Scientist: The target is the general stress protein FMN-binding split barrel domain-containing protein from the Bacteroidota/Chlorobiota group: MSDQTNEYTIEGIDKLKSLVKEINTCLFCTNLKTNDGATTRPMGAVKVCDKGNIWFFSEKDSDKNKEIEQDSNVQLFFAHPGKGSYMVVNGEATISTDREKIEELWTPVVNIWFKEGKNDPNISLIKVKPTSAYFWDTDGNQMINFLKMAASVVTGTNLVSGNAGEIKL

The starting nanobody, numbered sequentially, is: EVQLVESGGGVVQPGGSLRLSCAASGFSIKNYLMSWVRQAPGKGPEWVSSIFVVIDRRMYADSVKGRFTISRDNSKNTLYLQMNSLRPEDTALYYCAKDVLTLLRGERSSQGTLVTVSS

In silico complex, binder last:
Amino acid sequence: MSDQTNEYTIEGIDKLKSLVKEINTCLFCTNLKTNDGATTRPMGAVKVCDKGNIWFFSEKDSDKNKEIEQDSNVQLFFAHPGKGSYMVVNGEATISTDREKIEELWTPVVNIWFKEGKNDPNISLIKVKPTSAYFWDTDGNQMINFLKMAASVVTGTNLVSGNAGEIKL
Amino acid sequence: EVQLVESGGGVVQPGGSLRLSCAASGFSIKNYLMSWVRQAPGKGPEWVSSIFVVIDRRMYADSVKGRFTISRDNSKNTLYLQMNSLRPEDTALYYCAKDVLTLLRGERSSQGTLVTVSS
């Protein structure tokens, strides 16, 4: 299946971008398969791309990278620093050492963690592809799933070609 | 006026226990991710534990998992940290916050409570 457009609605992706840009830092949970066995640490998100993927810098040989390679399911908890609101993102993480992407995302502030700069051999990226995202709606006293699948993806399971399952992308 | 007042610290032997309290006023803790952070002498801040009150999700740094328990009493607007099986490396100034980011940048709004673990 071609990843031609957004898997999720534009409104959902824009909300995710806005919240991540505003909050930035999350509690990043790996190794979710065990109940209280999840491993957690604070991490700063670098960017949310137009497809909704959330990018982080990570040490290549870190325990979190090893855990992701063994189980890609992750959970991210963002808490707004000045407001009483939360966002929870469930997703699938992959590790990348793509040089071009590292340079695209790199900023001088990352130098705090990677002393040899953007050429530090221990640099890697974590790409989190969201599978769901929720924010806490104080007025309704509920978590609201705001990352909805786009209509083209639903029909782009290509089950309606032609209506007869003919869909585009 | 927003205030956080930590208490319950002290000097304890290795293997001992302490219970820290963080009394909040000026805001309701149930609406925030509440966190404990510690800072050992001469070191940077270290995240210890957080609770997402609305979904009752509790999270811990690996260094304290299984030994520390975060909890809260919304009716008293108070956050707690039960610390068991204390080790010398747990020695630090402990403080609470409405979020993790502010504390990790070193932007404290409270005095904290000192925990010293020594034989």
């Amino acid at each position: 299946m071609s990843d031609q457009t957004n898997e999720y609605t534009i409104e959902g992706i824009d909300k995710l971008k806005s919240l991540v840009k505003e909050i930035n830092t999350c509690l990043f949970c790996t190794n979710l398969k065990t109940n209280d066995g999840a491993t957690t640490r604070p991490m700063g998100a670098v960017k949310v791309c137009d497809k909704g993927n959330i990018w982080f810098f990570s040490e290549k040989d870190s325990d979190k990278n090893k855990e992701i390679e063994q189980d890609s399911n992750v959970q991210l908890f963002f808490a707004h620093p000045g407001k009483g609101s939360y966002m929870v993102v469930n997703g699938e993480a992959t590790i990348s050492t793509d040089r071009e992407k590292i340079e695209e995302l790199w900023t001088p502030v990352v130098n705090i963690w990677f002393k040899e700069g953007k050429n530090d051999p221990n640099i890697s990226l974590i790409k989190v592809k969201p599978t769901s995202a929720y924010f806490w709606d104080t007025d309704g006293n509920q978590m609201i799933n705001f990352l909805k699948m786009a209509a083209s993806v639903v029909t782009g399971t290509n089950l309606v070609s032609g209506n007869a399952g003919e869909i585009k992308l | 006026e927003v205030q956080l007042v930590e208490s319950g610290g002290g000097v304890v032997q290795p293997g001992g226990s302490l219970r820290l309290s963080c009394a909040a006023s000026g805001f309701s803790i149930k609406n925030y991710l509440m966190s404990w952070v510690r800072q050992a002498p001469g070191k940077g801040p270290e995240w210890v534990s957080s609770i997402f009150v609305v979904i009752d999700r509790r999270m811990y740094a690996d260094s304290v998992k299984g030994r520390f328990t975060i909890s809260r009493d919304n009716s008293k607007n108070t956050l707690y940290l039960q610390m068991n099986s204390l080790r010398p490396e747990d020695t630090a100034l402990y403080y609470c916050a409405k979020d993790v980011l502010t504390l990790l940048r070193g932007e404290r709004s409270s005095q904290g409570t000192l925990v010293t673990v020594s034989s």

Colleague: All structures and binding outcomes here are computed predictions, not measurements.

Scientist: Is V54P+R57M in the binder harmful or helpful?

Colleague: Harmful, the prediction says. In the parent sequence, Val54 rests against target Trp136, while Arg57 hydrogen-bonds to target Gln75 and touches Phe77. Methionine cannot reproduce that bond, but the variant has no reliable pose, and either replacement could be responsible.

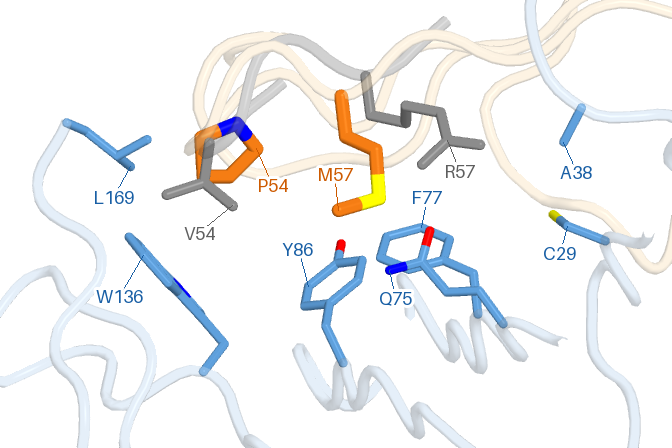
V54P+R57M, with old side chains gray, new ones orange, and target residues including Gln75, Phe77 and Trp136 blue. Dashes in these pictures mark polar contacts in a single prediction; the text goes by what most predictions agree on, which may be fewer bonds.

Scientist: With N31D+R57L, would the binder hold on more firmly?

Colleague: No, far less firmly, as modelled. Asn31 only grazes target Gly84 and Tyr86. Losing Arg57's bond to target Gln75 is a plausible cause, though the added negative charge may matter too, and the new arrangement is uncertain.

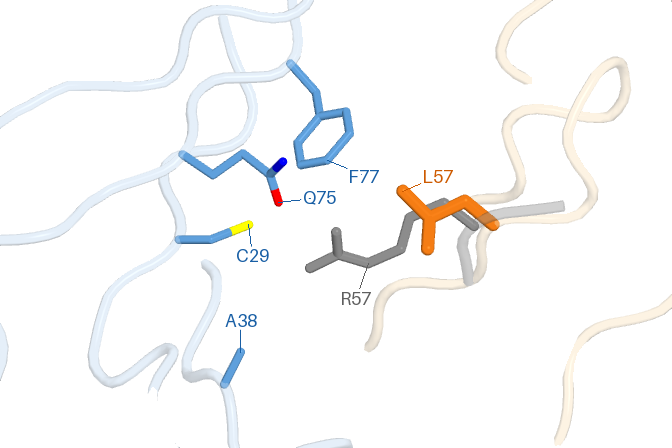
R57L overlaid on the parent pose, near target Gln75 and Phe77.

Scientist: What does L33K+L104I do to binding strength?

Colleague: Predicted strength drops sharply. Leu33 lies against target Ala79 and Tyr86, with a backbone hydrogen bond to the latter, and Leu104 meets target Pro42. No dependable pose emerges. Burying a charged lysine could be costly, but its effect isn't isolated.

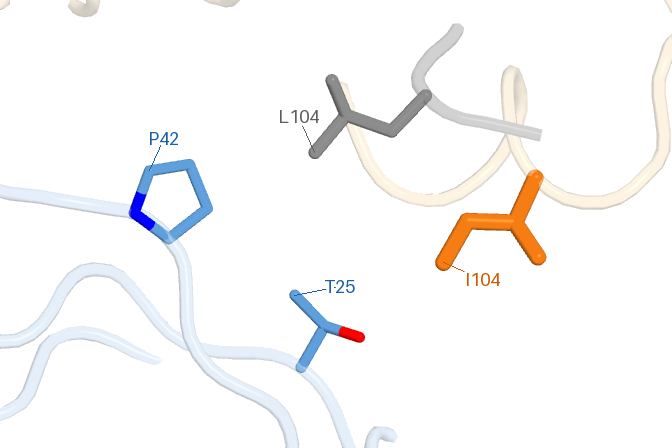
L104I overlaid on the parent pose, near target Thr25 and Pro42.

Scientist: Does K30Q+V54Y help or harm?

Colleague: It is predicted to harm. Lys30 has no lasting target contact, whereas Val54 touches target Trp136. Tyrosine may be too bulky there, although paired replacements and an unsettled pose leave that open.

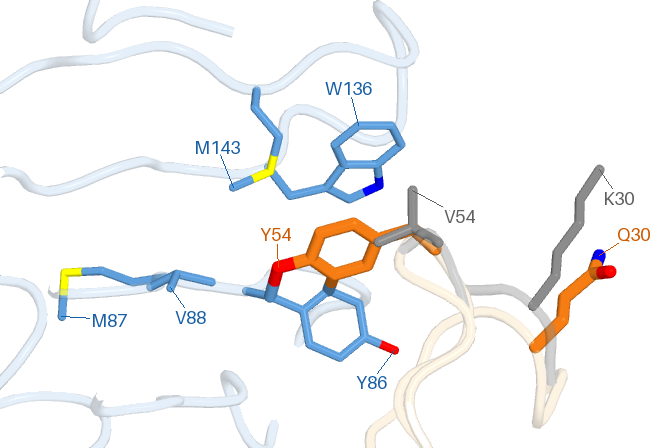
K30Q+V54Y, with target Tyr86, Val88, Trp136 and Met143.

Scientist: Would S50R give a firmer hold?

Colleague: No, a much weaker one is expected. Ser50 just brushes target Leu27. The variant cannot be placed confidently, but a long, charged side chain probably fits poorly beside that hydrophobic residue.

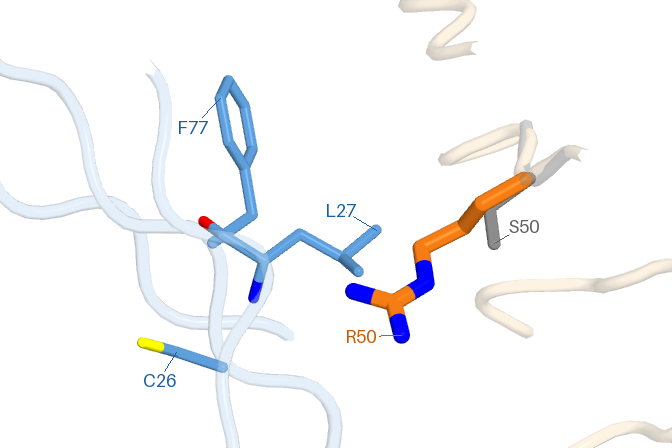
S50R overlaid on the parent pose, near target Cys26, Leu27 and Phe77.

Scientist: How does S50I affect binding strength?

Colleague: Computed strength decreases. Isoleucine should suit target Leu27 chemically, yet it yields no trustworthy pose. Since both larger residues lose to serine, I infer that space is limited.

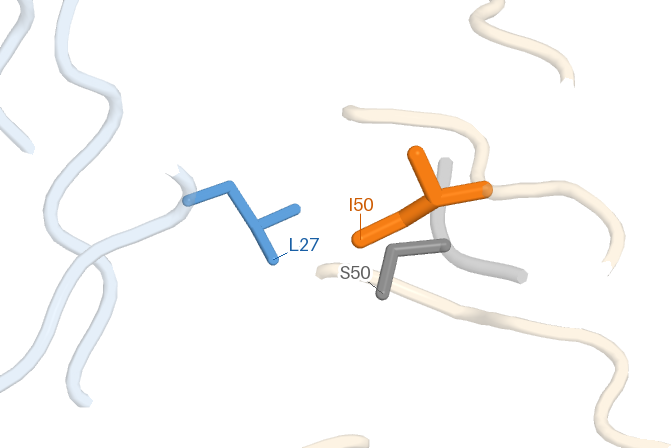
S50I beside target Leu27.

Scientist: Is N31H+M59I helpful or harmful?

Colleague: Very harmful, by prediction. Met59 lies across target Leu27, Thr40 and Phe77, where branched isoleucine might fit worse than flexible methionine. The new contacts are uncertain, and the binder's His31 could share the blame.

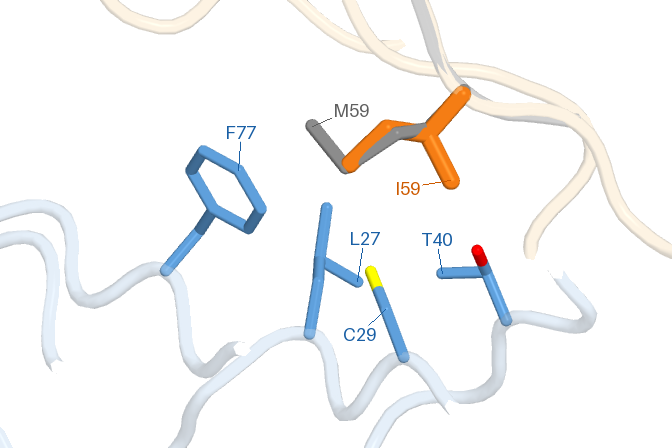
M59I overlaid on the parent pose, near target Leu27, Cys29, Thr40 and Phe77.

Scientist: Would the binder grip more tightly with V54L+V100F?

Colleague: Yes, in the model, and this becomes the parent sequence. Leu54 keeps the contact with target Trp136. Val100 has no consistent partner, but Phe100 reaches target Leu27 and Ala79. That added hydrophobic contact may explain the gain, though neither replacement can be credited alone.

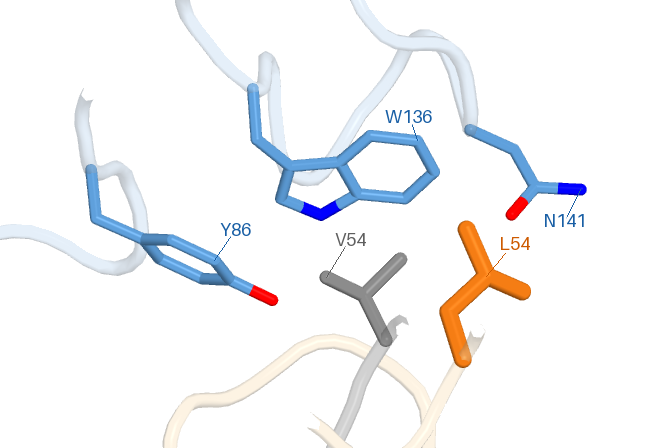
V54L, with target Tyr86, Trp136 and Asn141.

Scientist: What is the impact of L33W?

Colleague: Predicted binding weakens greatly. Leu33 sits against target Tyr86 in the parent sequence, and tryptophan leaves the pose unresolved. It is probably too large, so hydrophobicity alone seems insufficient here.

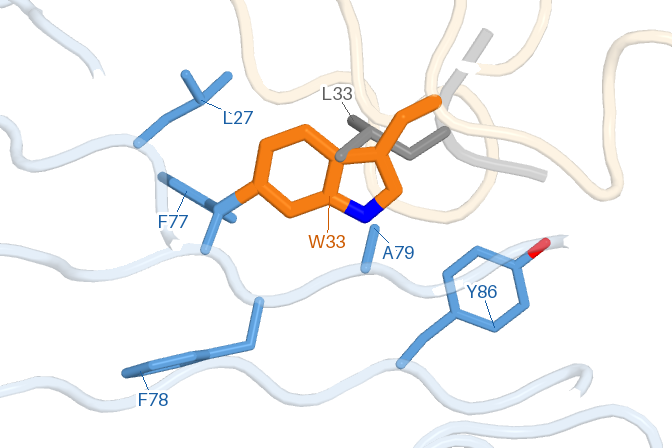
L33W, with target Leu27, Phe77, Ala79 and Tyr86.

Scientist: Does R57Q harm or help?

Colleague: It does considerable harm, according to the prediction. Glutamine can form hydrogen bonds, but may be too short to reach target Gln75 while lying along Phe77, as arginine does. Without a reliable pose, that remains an inference.

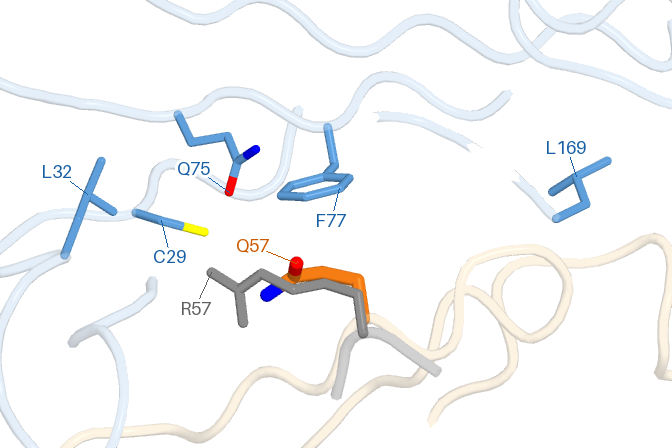
R57Q, with target Cys29, Gln75 and Phe77.

Scientist: Would F100Y make the hold firmer?

Colleague: Yes, far firmer as computed, so it is carried forward. The ring keeps target Leu27 and exchanges Ala79 for Pro42. Elsewhere, binder Lys65 gains contact with target Asp36. The hydroxyl may favor a different ring position, but no new hydrogen bond appears, and the contacts hardly explain so large a gain.

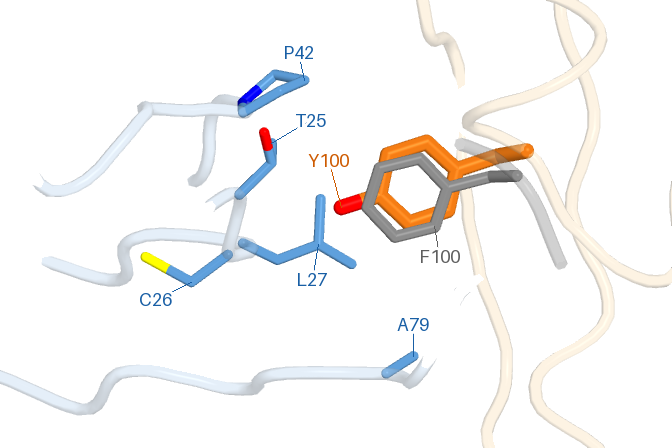
F100Y, with target Leu27, Pro42 and Ala79.

Scientist: How does binding strength respond to L54P?

Colleague: It rises greatly in the prediction, and Pro54 joins the parent sequence. Leucine touches target Trp136 and Leu169, while proline keeps only Trp136. Binder Phe52 gains target Met143, binder Tyr60 gains target Gly37, and binder Arg58 forms a backbone hydrogen bond with target Ala38. Meanwhile, binder Lys65, Asp99 and Leu104 lose target Asp36, Pro81 and Pro42, respectively.

Proline may restrain the loop in a shape that seats the binder better. The earlier loss with V54P+R57M could therefore reflect removing Arg57, although the surrounding sequence also differs.

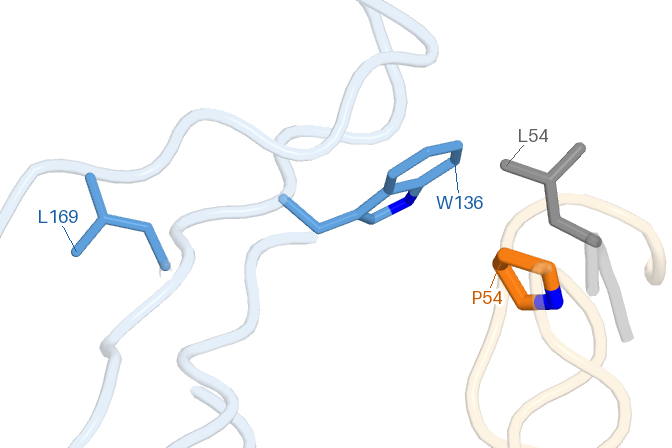
L54P, with target Trp136 and Leu169.

Scientist: Is F52L+R58T harmful or helpful?

Colleague: Strongly harmful, the model suggests, with no settled pose. Phe52 spans target Phe77, Tyr86, Trp136 and Met143, a largely aromatic patch that leucine may fill poorly. Threonine might also disturb Arg58's backbone bond to target Ala38. The two effects cannot be separated.

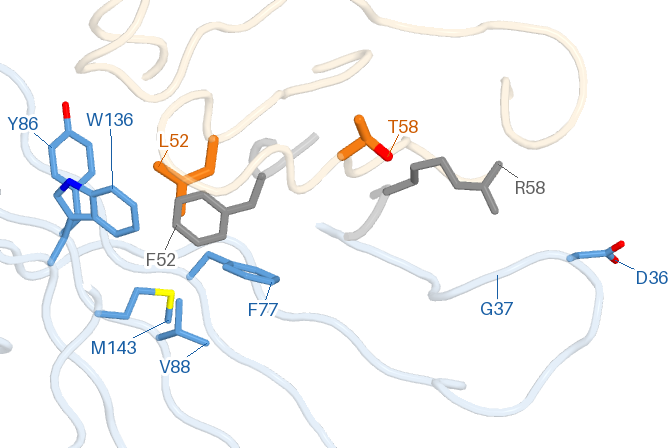
F52L+R58T, with target Gly37, Phe77, Tyr86, Trp136 and Met143.

Scientist: With R58K, would the binder hold more firmly?

Colleague: No, it is expected to hold about as firmly, and the parent sequence stays. Lysine retains the bond to target Ala38. That bond joins two backbones, which probably explains why a similar side chain serves equally well.

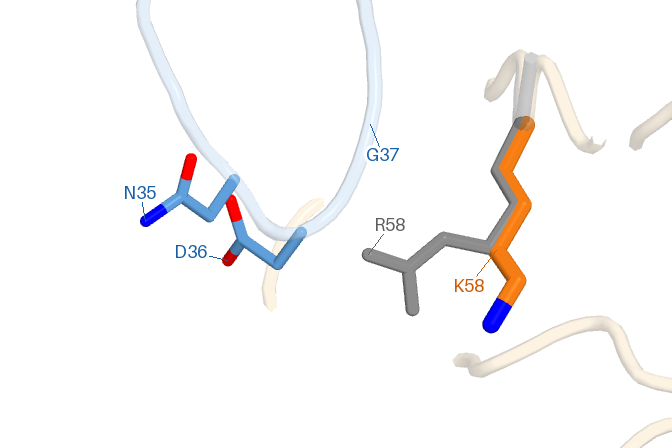
R58K, with target Asn35, Asp36 and Gly37.

Scientist: What effect does M59Y have on binding strength?

Colleague: Modelled strength falls steeply. Met59 nestles among target Leu27, Cys29, Thr40 and Phe77. Tyrosine's placement is uncertain, but its rigid ring may not follow a surface that flexible methionine fits, as suspected for isoleucine.

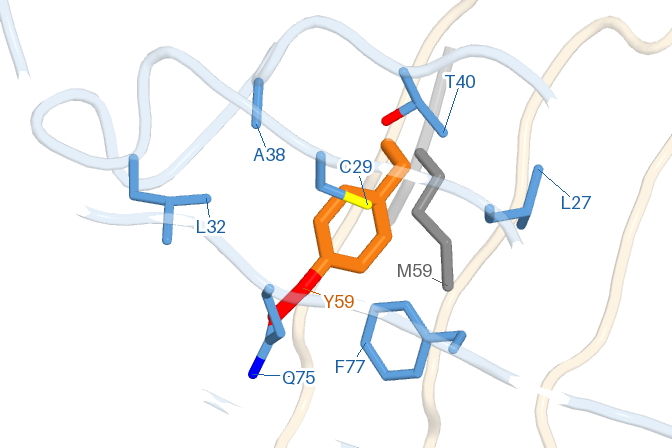
M59Y, with target Leu27, Cys29, Thr40 and Phe77.

Scientist: Which variant ranks highest overall?

Colleague: The one carrying V54P+V100Y relative to the start. It is predicted to bind far better, with a confidently modelled interface: EVQLVESGGGVVQPGGSLRLSCAASGFSIKNYLMSWVRQAPGKGPEWVSSIFVPIDRRMYADSVKGRFTISRDNSKNTLYLQMNSLRPEDTALYYCAKDYLTLLRGERSSQGTLVTVSS

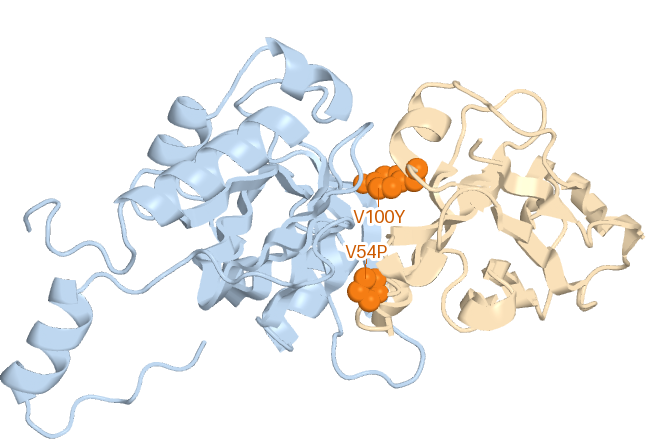
The final complex, with target pale blue, binder pale orange, and the V54P+V100Y side chains as orange spheres.

Scientist: What does this target want from a binder?

Colleague: The predictions favor closely fitted hydrophobic side chains over target Leu27, Phe77, Tyr86 and Trp136. The binder supplies Leu33, Trp47, Phe52 and flexible Met59, although Trp47 is never varied. Proline at binder position 54 and tyrosine at 100 each bring a large predicted gain as single replacements.

Among polar contacts, they favor the binder's long Arg57 reaching target Gln75. The backbones of binder residues 58 and 60 bond to target Ala38, with 60 also reaching Thr40, and position 58 accepts arginine or lysine.

They favor keeping binder position 50 small, and avoiding tryptophan at 33, glutamine at 57 and tyrosine at 59. Lysine at 33 and leucine at 52 also look unfavorable, though that evidence comes only from paired replacements.